# Nanobody substitutions against a Methylobacterium DUF86 protein

The target was a DUF86 domain-containing protein from Methylobacterium.

Target sequence: MPFPPSERERAACADMIANAERVARFVAGFTLETFEADERTHFAVVRCLEIISEASRRLSAETRARYPDVPWRQIADAGSVYRHSYHRVTLDIVWLTVHHELPVLVAACRAELDRAPDS

Starting nanobody, numbered sequentially along the chain: EVQLVESGGGVVQPGGSLRLSCAASGFTISKHLMSWVRQAPGKGPEWVSSIAGKRGTTMYADSVKGRFTISRDNSKNTLYLQMNSLRPEDTALYYCAKDWWASSLFDRSSQGTLVTVSS

Co-folded model of the target and the binder:
Amino acid sequence: MPFPPSERERAACADMIANAERVARFVAGFTLETFEADERTHFAVVRCLEIISEASRRLSAETRARYPDVPWRQIADAGSVYRHSYHRVTLDIVWLTVHHELPVLVAACRAELDRAPDS
Amino acid sequence: EVQLVESGGGVVQPGGSLRLSCAASGFTISKHLMSWVRQAPGKGPEWVSSIAGKRGTTMYADSVKGRFTISRDNSKNTLYLQMNSLRPEDTALYYCAKDWWASSLFDRSSQGTLVTVSS
């Protein structure tokens, strides 16, 4: 049998958490102004957001329905914007996502990892 | 069902003021990052302002700082944009957005409200 779907989804949640924690480390000590001035940090953060977007696509509709406050479609579609339209992504947008959207996503991913499997 | 309904647009002379409203249903606005986005004729969408968190932390695009004020009334589940000192370049379709990922800039789910600044 291939890898069970629940293990794939738990791995996706873990990937999202790990990359969100990586972003938190990358932006630690920055203000919006100093973040806007640091090109290396911009690219590193955006790459992590792209990985998060791709990992979110590995969740089933059933799993996503458990966390209705998470904008799953917007998260899944964000990766395409980073890959194909990066020049149109302002650093204000990235900063807002990092500070106000990632915590919501992480909370859902942690809740899913803590959820008891059906027995 | 999540719905966002904008109102308050119109025609105004340069230097004038307008107050936009965004009535939300199907979710609680205080639990989400809420934003105003505008799209001028022949241009791509542009982020204007956001409000997030329990404290109602606000951010503004440089082009509108000092002239526009975002606010919300959580008891009415309504987002506002007070626009003062309007300029011809503020002419655009204005719409509100629930949650903020890079894809949100390109994924309008509401009609918006038209603001025209002309003499």
């Amino acid at each position: 049998m291939p890898f069970p779907p629940s293990e794939r989804e738990r791995a996706a949640c873990a990937d999202m958490i790990a990359n969100a924690e990586r972003v938190a480390r990358f932006v630690a000590g920055f203000t919006l102004e100093t973040f806007e001035a640091d090109e290396r940090t911009h690219f590193a953060v955006v790459r992590c957001l792209e990985i998060i977007s791709e990992a979110s696509r590995r969740l089933s509709a059933e799993t996503r329905a458990r966390y209705p406050d998470v904008p799953w479609r917007q998260i899944a579609d964000a990766g395409s914007v980073y890959r194909h339209s990066y020049h149109r992504v302002t650093l204000d947008i990235v900063w807002l996502t990092v500070h106000h959207e990632l915590p919501v996503l992480v909370a859902a991913c942690r809740a899913e990892l803590d959820r008891a499997p059906d027995s | 069902e999540v719905q966002l309904v904008e109102s308050g647009g119109g025609v105004v002379q340069p230097g004038g003021s307008l107050r936009l409203s965004c009535a939300a249903s199907g979710f609680t606005i205080s639990k989400h990052l809420m934003s105003w986005v505008r799209q001028a004729p022949g241009k791509g969408p542009e982020w204007v302002s956001s409000i997030a968190g329990k404290r109602g932390t606000t951010m503004y695009a440089d082009s509108v700082k000092g002239r526009f004020t975002i606010s919300r009334d959580n008891s009415k589940n309504t987002l506002y944009l007070q626009m003062n000192s309007l300029r011809p370049e503020d002419t655009a379709l204005y719409y509100c957005a629930k949650d903020w990922w890079a894809s949100s800039l390109f994924d309008r789910s509401s009609q918006g409200t038209l603001v025209t600044v002309s003499s």

All structures and effects described here are predictions from a structural model, plausible but untested by experiment.

## 1. L33→S and A52→S

With L33→S and A52→S introduced, the binder's predicted affinity fell. Both original side chains had rested against target H100. S33 instead hydrogen-bonded to target E101, and S52 only grazed the histidine, so the polar bond apparently did not repay the lost packing. The starting design remained the current lead.

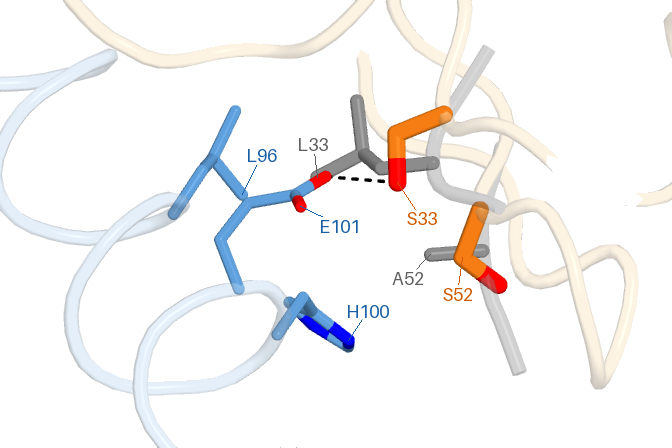
L33→S and A52→S, with old side chains in gray, new ones in orange, and target L96, H100 and E101 in blue. Each close-up shows one of several predicted models, with close polar atoms joined by dashes; the discussion ignores those that don't recur across predictions.

## 2. W100→A

W100→A appeared to improve binding in the model. Alanine gave up the tryptophan's contact with target I93 but kept the one with L96, along with backbone hydrogen bonds to target T97 and E101. Binder W101 gained a backbone bond to target Q74, and binder A102 reached target A78, suggesting that the loop settled differently without the bulky indole. This variant became the current lead.

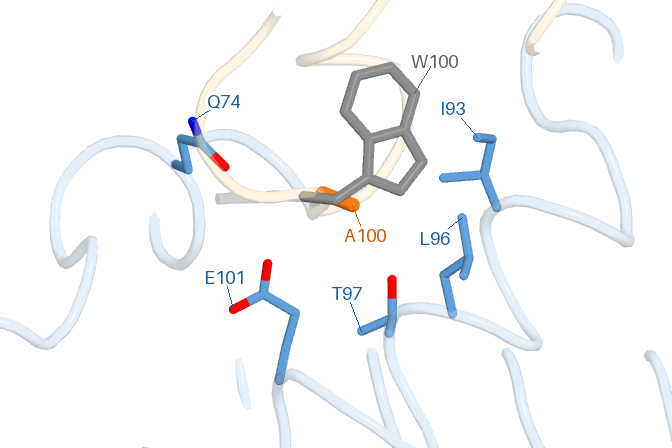
W100→A with target Q74, I93, L96, T97 and E101.

## 3. I29→F

Given I29→F, predicted binding rose. Neither residue made steady contact with the target, and binder L33 and A52 lost contacts with target L96 and H100, respectively, so the interface did not explain the gain. Phenylalanine may have supported its own loop from within. The substitution was carried forward alongside A100.

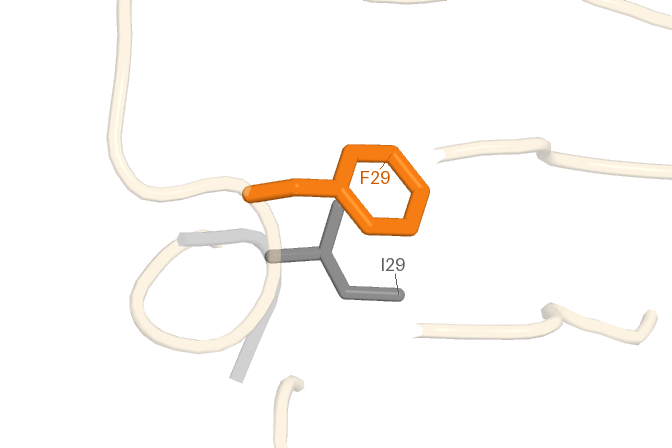
I29→F, with no target residue close enough to be drawn.

## 4. W101→K and A102→Y

W101→K with A102→Y, compared with the current lead, was predicted to reduce affinity sharply. Binder W101 had nestled among target Q74, I75, A78, T97, E101, L102 and L105, while binder A102 met target V81 and Y82. The variant could not be placed reliably. Burying a charge or crowding the alanine's site could each have been responsible.

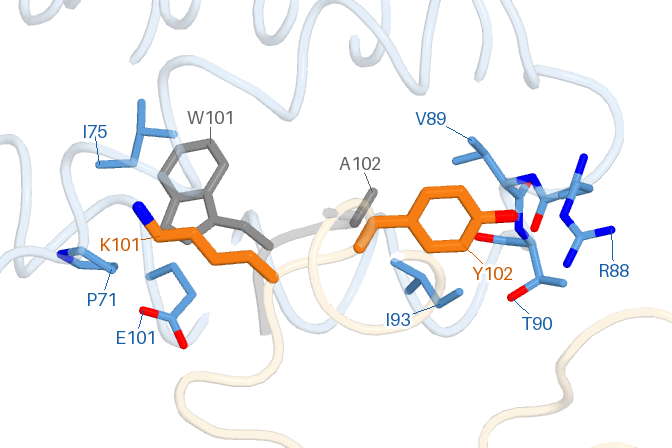
W101→K and A102→Y laid onto the earlier design's pose, with target P71, I75, R88, V89, T90, I93 and E101.

## 5. S104→K

S104→K amounted to a large downgrade in predicted binding. Serine had only brushed target Q74, whereas lysine lay against Q74 and formed a salt bridge with target D77. Those contacts looked favorable and did not explain the loss, although binder D62 also came near the like-charged target E33.

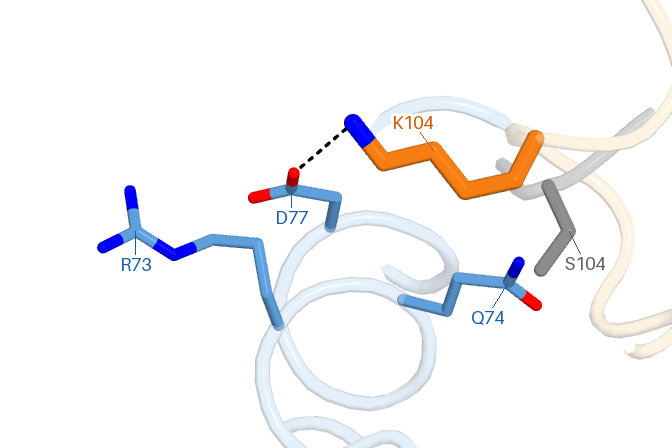
S104→K with target R73, Q74 and D77.

## 6. A100→K and F106→Y

Once A100→K and F106→Y were in place, the binder was expected to bind far more loosely. Binder A100 had touched target L96, and binder F106 had met target V81 and R88, but the variant had no dependable pose for comparison. A charge beside the nonpolar L96 was a plausible problem, though neither substitution was tested alone.

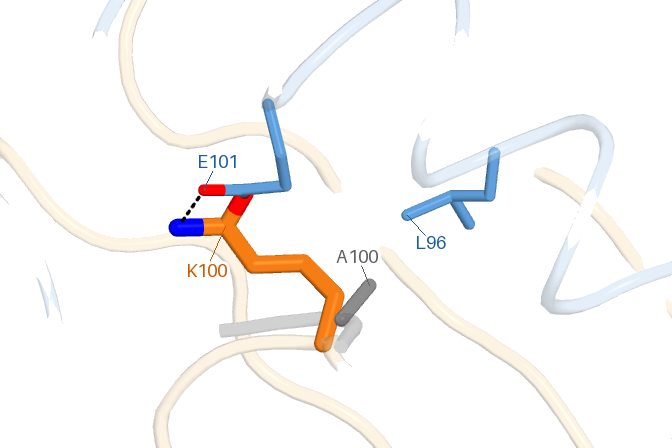
A100→K with target L96 and E101.

## 7. H32→N and S50→W

With H32→N and S50→W introduced, computed affinity fell steeply. N32 kept little of the histidine's contact with target D69, while W50 met target L96 as serine had. Binder W47 lost target D92 and binder M59 lost target L96, hinting that the tryptophan crowded its neighbors, but either substitution could have contributed.

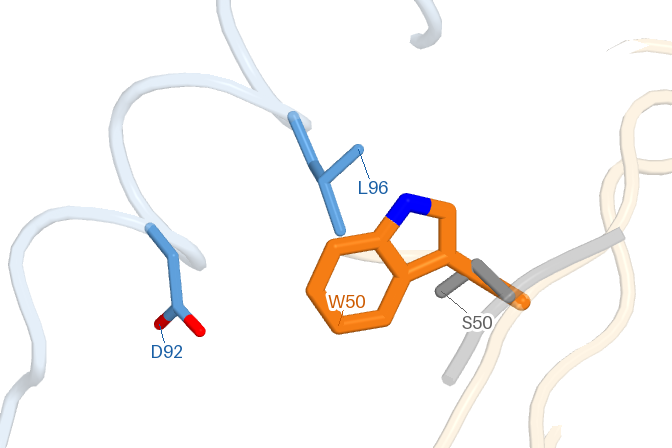
S50→W with target D92 and L96.

## 8. L105→E

L105→E appeared to impair modelled binding. Leucine had leaned against target I93, whereas glutamate found no steady partner, and binder A100 lost touch with target L96. A carboxylate was probably a poor match for this hydrophobic patch.

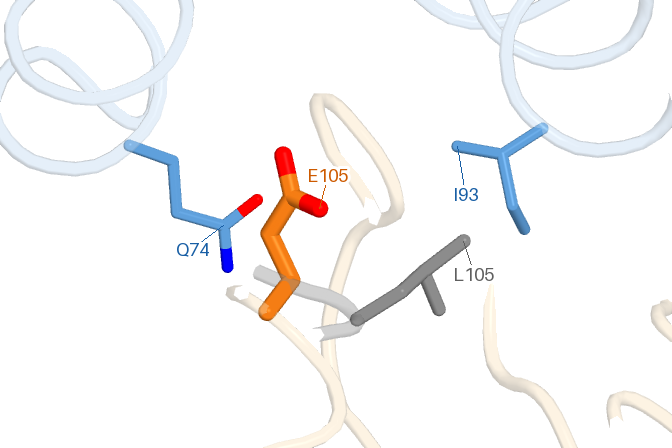
L105→E with target Q74 and I93.

## 9. W101→E

Given W101→E, predicted binding dropped sharply, and the model settled on no reliable arrangement. The tryptophan had occupied a largely nonpolar pocket that included target I75, A78 and L102. Glutamate offered much less surface to fill it and would presumably have been repelled by the target's own E101.

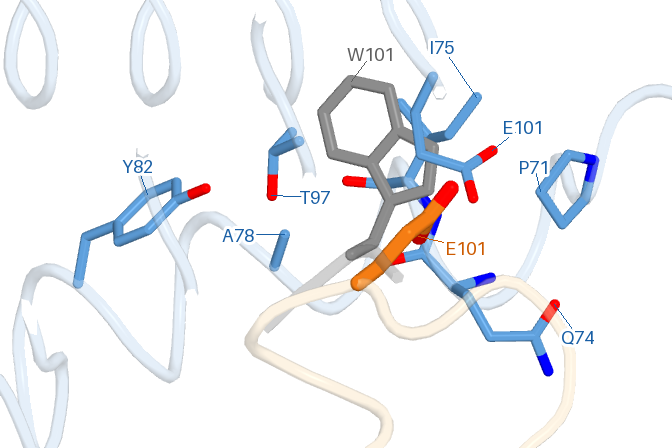
W101→E laid onto the earlier design's pose, with target P71, Q74, I75, A78, Y82, T97 and E101.

## 10. A100→T and W101→R

A100→T with W101→R, compared with the current lead, was predicted to reduce affinity greatly. No trustworthy pose emerged. Arginine could in principle pair with target E101, but it was probably a poor replacement for an indole among the pocket's aliphatic residues. The threonine's share of the loss could not be separated out.

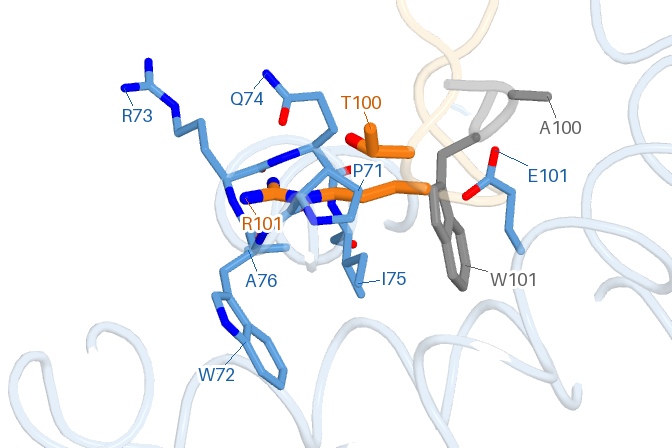
A100→T and W101→R laid onto the earlier design's pose, with target P71, W72, R73, Q74, I75, A76 and E101.

## 11. W101→L

W101→L was a major downgrade to computed binding. Leucine touched target P71, Q74, I75 and E101 but no longer reached A78, T97, L102 or L105. Since this substitution added no charge, it suggested that hydrophobicity alone was insufficient and that the pocket needed the size and shape of tryptophan.

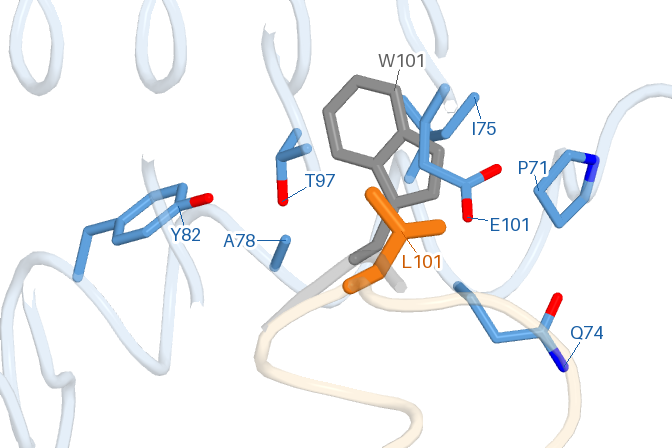
W101→L with target P71, Q74, I75, A78, Y82, T97 and E101.

## 12. A100→P

Once it carried A100→P, the binder was predicted to hold the target much more loosely. Proline kept the contact with target L96 and the backbone bond to target T97, but merely pressed against target E101, where alanine had made a backbone hydrogen bond. Proline's lack of an amide hydrogen likely accounted for this, and its ring may also have strained the loop.

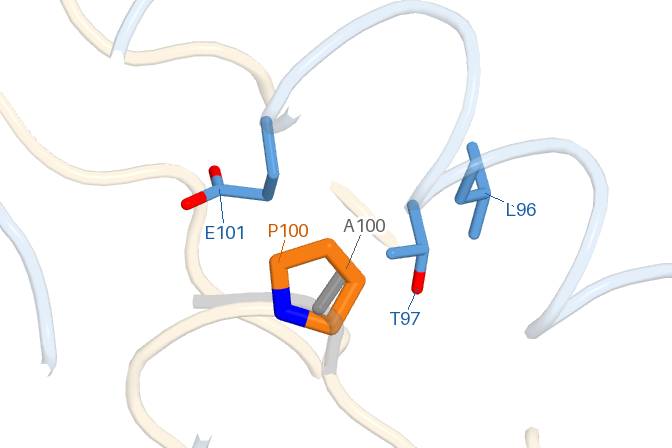
A100→P with target L96, T97 and E101.

## 13. L105→T

With L105→T introduced, predicted affinity held about steady. Threonine only skimmed target I93, where leucine had made fuller contact. That packing therefore seemed dispensable, and the earlier glutamate had more likely suffered from its charge. The current lead kept leucine.

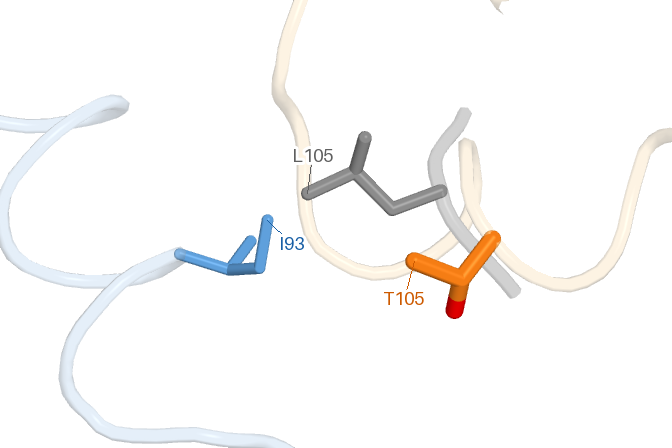
L105→T with target I93.

## 14. H32→Y and L105→M

H32→Y with L105→M appeared to impair binding severely in the model. Y32 stayed against target D69 and added a hydrogen bond to the backbone of target P68, while M105 preserved the contact with target I93. These contacts offered no explanation, and neither substitution could be singled out.

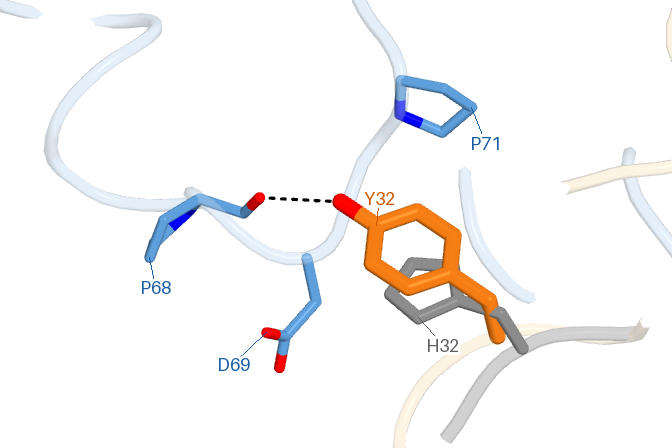
H32→Y with target P68, D69 and P71.

## 15. A100→F and F106→Y

Given A100→F and F106→Y, predicted binding rose. Binder F100 covered target I93 as well as L96 and kept the backbone bonds to target T97 and E101, while binder L33 regained L96. Y106 retained target V81 but lost R88.

Phenylalanine may have covered the hydrophobic patch with a better fit than the original tryptophan, which had reached the same residues. The gain belonged to the pair, however, and both substitutions entered the current lead.

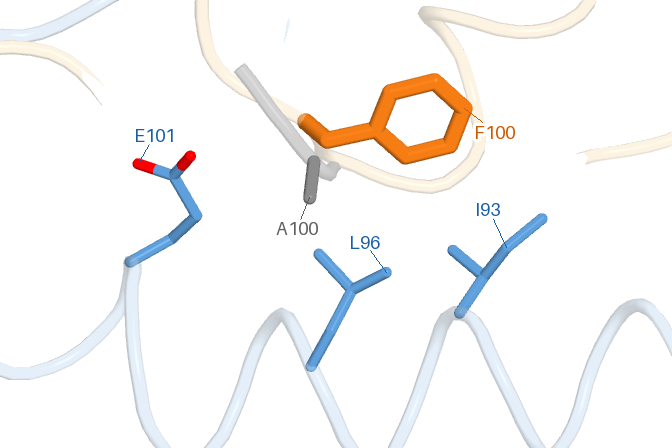
A100→F with target I93, L96 and E101.

## 16. S103→Y

S103→Y, compared with the current lead, was predicted to reduce affinity sharply. Serine had sat against target Q74 and D77 and hydrogen-bonded to the Q74 backbone. Tyrosine lay against target D77 and V81 and lost that bond, which probably depended on a short side chain tucked close to the helix.

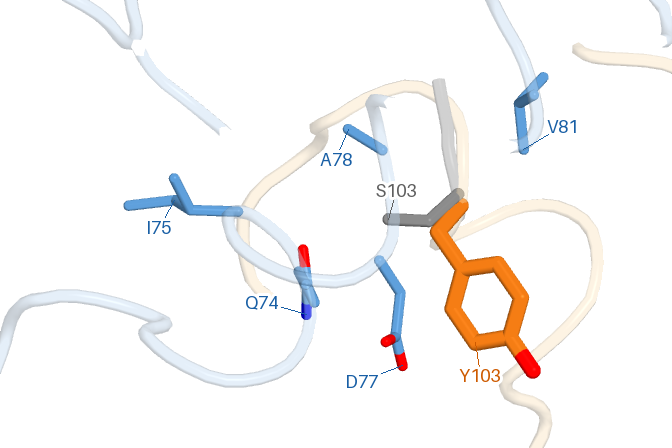
S103→Y with target Q74, I75, D77, A78 and V81.

## 17. L33→N

L33→N counted as a downgrade to predicted binding. Asparagine exchanged leucine's packing against target L96 and H100 for hydrogen bonds to target E101 and the H100 backbone. Some contacts formed elsewhere, but binder F100 lost target I93 and binder W101 lost target A78. As in the earlier variant with serine here, polar bonds seemed a poor trade for nonpolar contact.

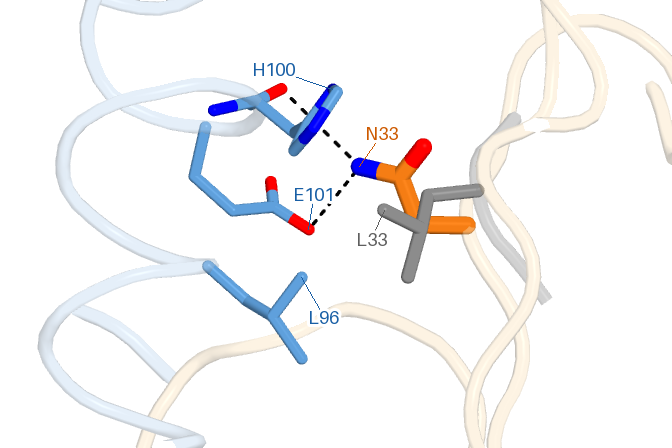
L33→N with target L96, H100 and E101.

## 18. F100→S

Once F100→S was made, the binder was expected to bind far more weakly. Serine added a hydrogen bond to target E101 and still touched L96, but lost the contact with target I93 and the backbone bond to T97. Binder L33 also slipped off target L96. A small polar group apparently could not hold this hydrophobic cluster together.

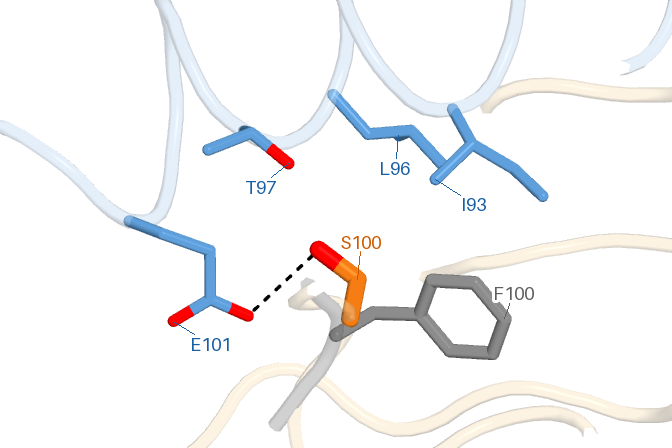
F100→S with target I93, L96, T97 and E101.

## 19. D99→A

With D99→A introduced, computed affinity fell steeply, and the binder's placement became uncertain. Aspartate had rested on target P71, close to the like-charged target E101, so removing its charge might have looked helpful. The result suggested that its packing, or a role in shaping the binder's loop, outweighed any repulsion.

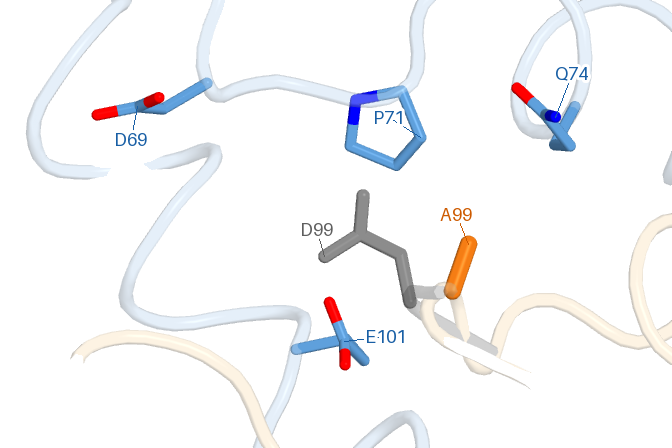
D99→A with target D69, P71, Q74 and E101.

## The resulting design and the target's preferences

The best design overall was variant 15, which differed from the start by I29→F, W100→F and F106→Y and was predicted to bind far better.

Final sequence: EVQLVESGGGVVQPGGSLRLSCAASGFTFSKHLMSWVRQAPGKGPEWVSSIAGKRGTTMYADSVKGRFTISRDNSKNTLYLQMNSLRPEDTALYYCAKDFWASSLYDRSSQGTLVTVSS

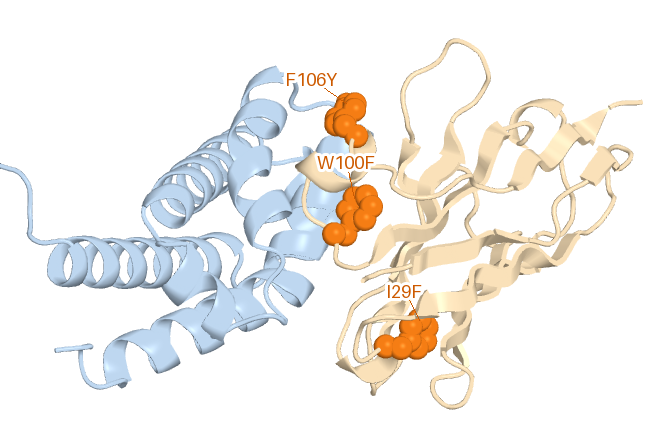
The whole final complex, with the target in pale blue, the binder in pale orange and the side chains that differ from the start as orange spheres.

The predictions favored an interface carried by binder residues 99 to 104. At its center was W101, filling a pocket between target helices where neither leucine nor a charged residue could replace it. Position 100 did best with a nonpolar side chain that preserved the backbone bonds to target T97 and E101: phenylalanine, paired with Y106, ranked above alanine, and alanine above tryptophan.

Around that core, the model favored keeping binder D99, small residues at 102 to 104, leucine at 33 against target L96 and H100, and phenylalanine at 29, away from the interface. Binder H32 and S50 were best retained, although they, like A102, were changed only in pairs. Position 105 accepted leucine or threonine.

The things to avoid in the binder, by these predictions, were proline or serine at 100, charges facing the target's nonpolar surfaces, bulky replacements for S103 and S104, and new hydrogen bonds gained at the expense of hydrophobic packing.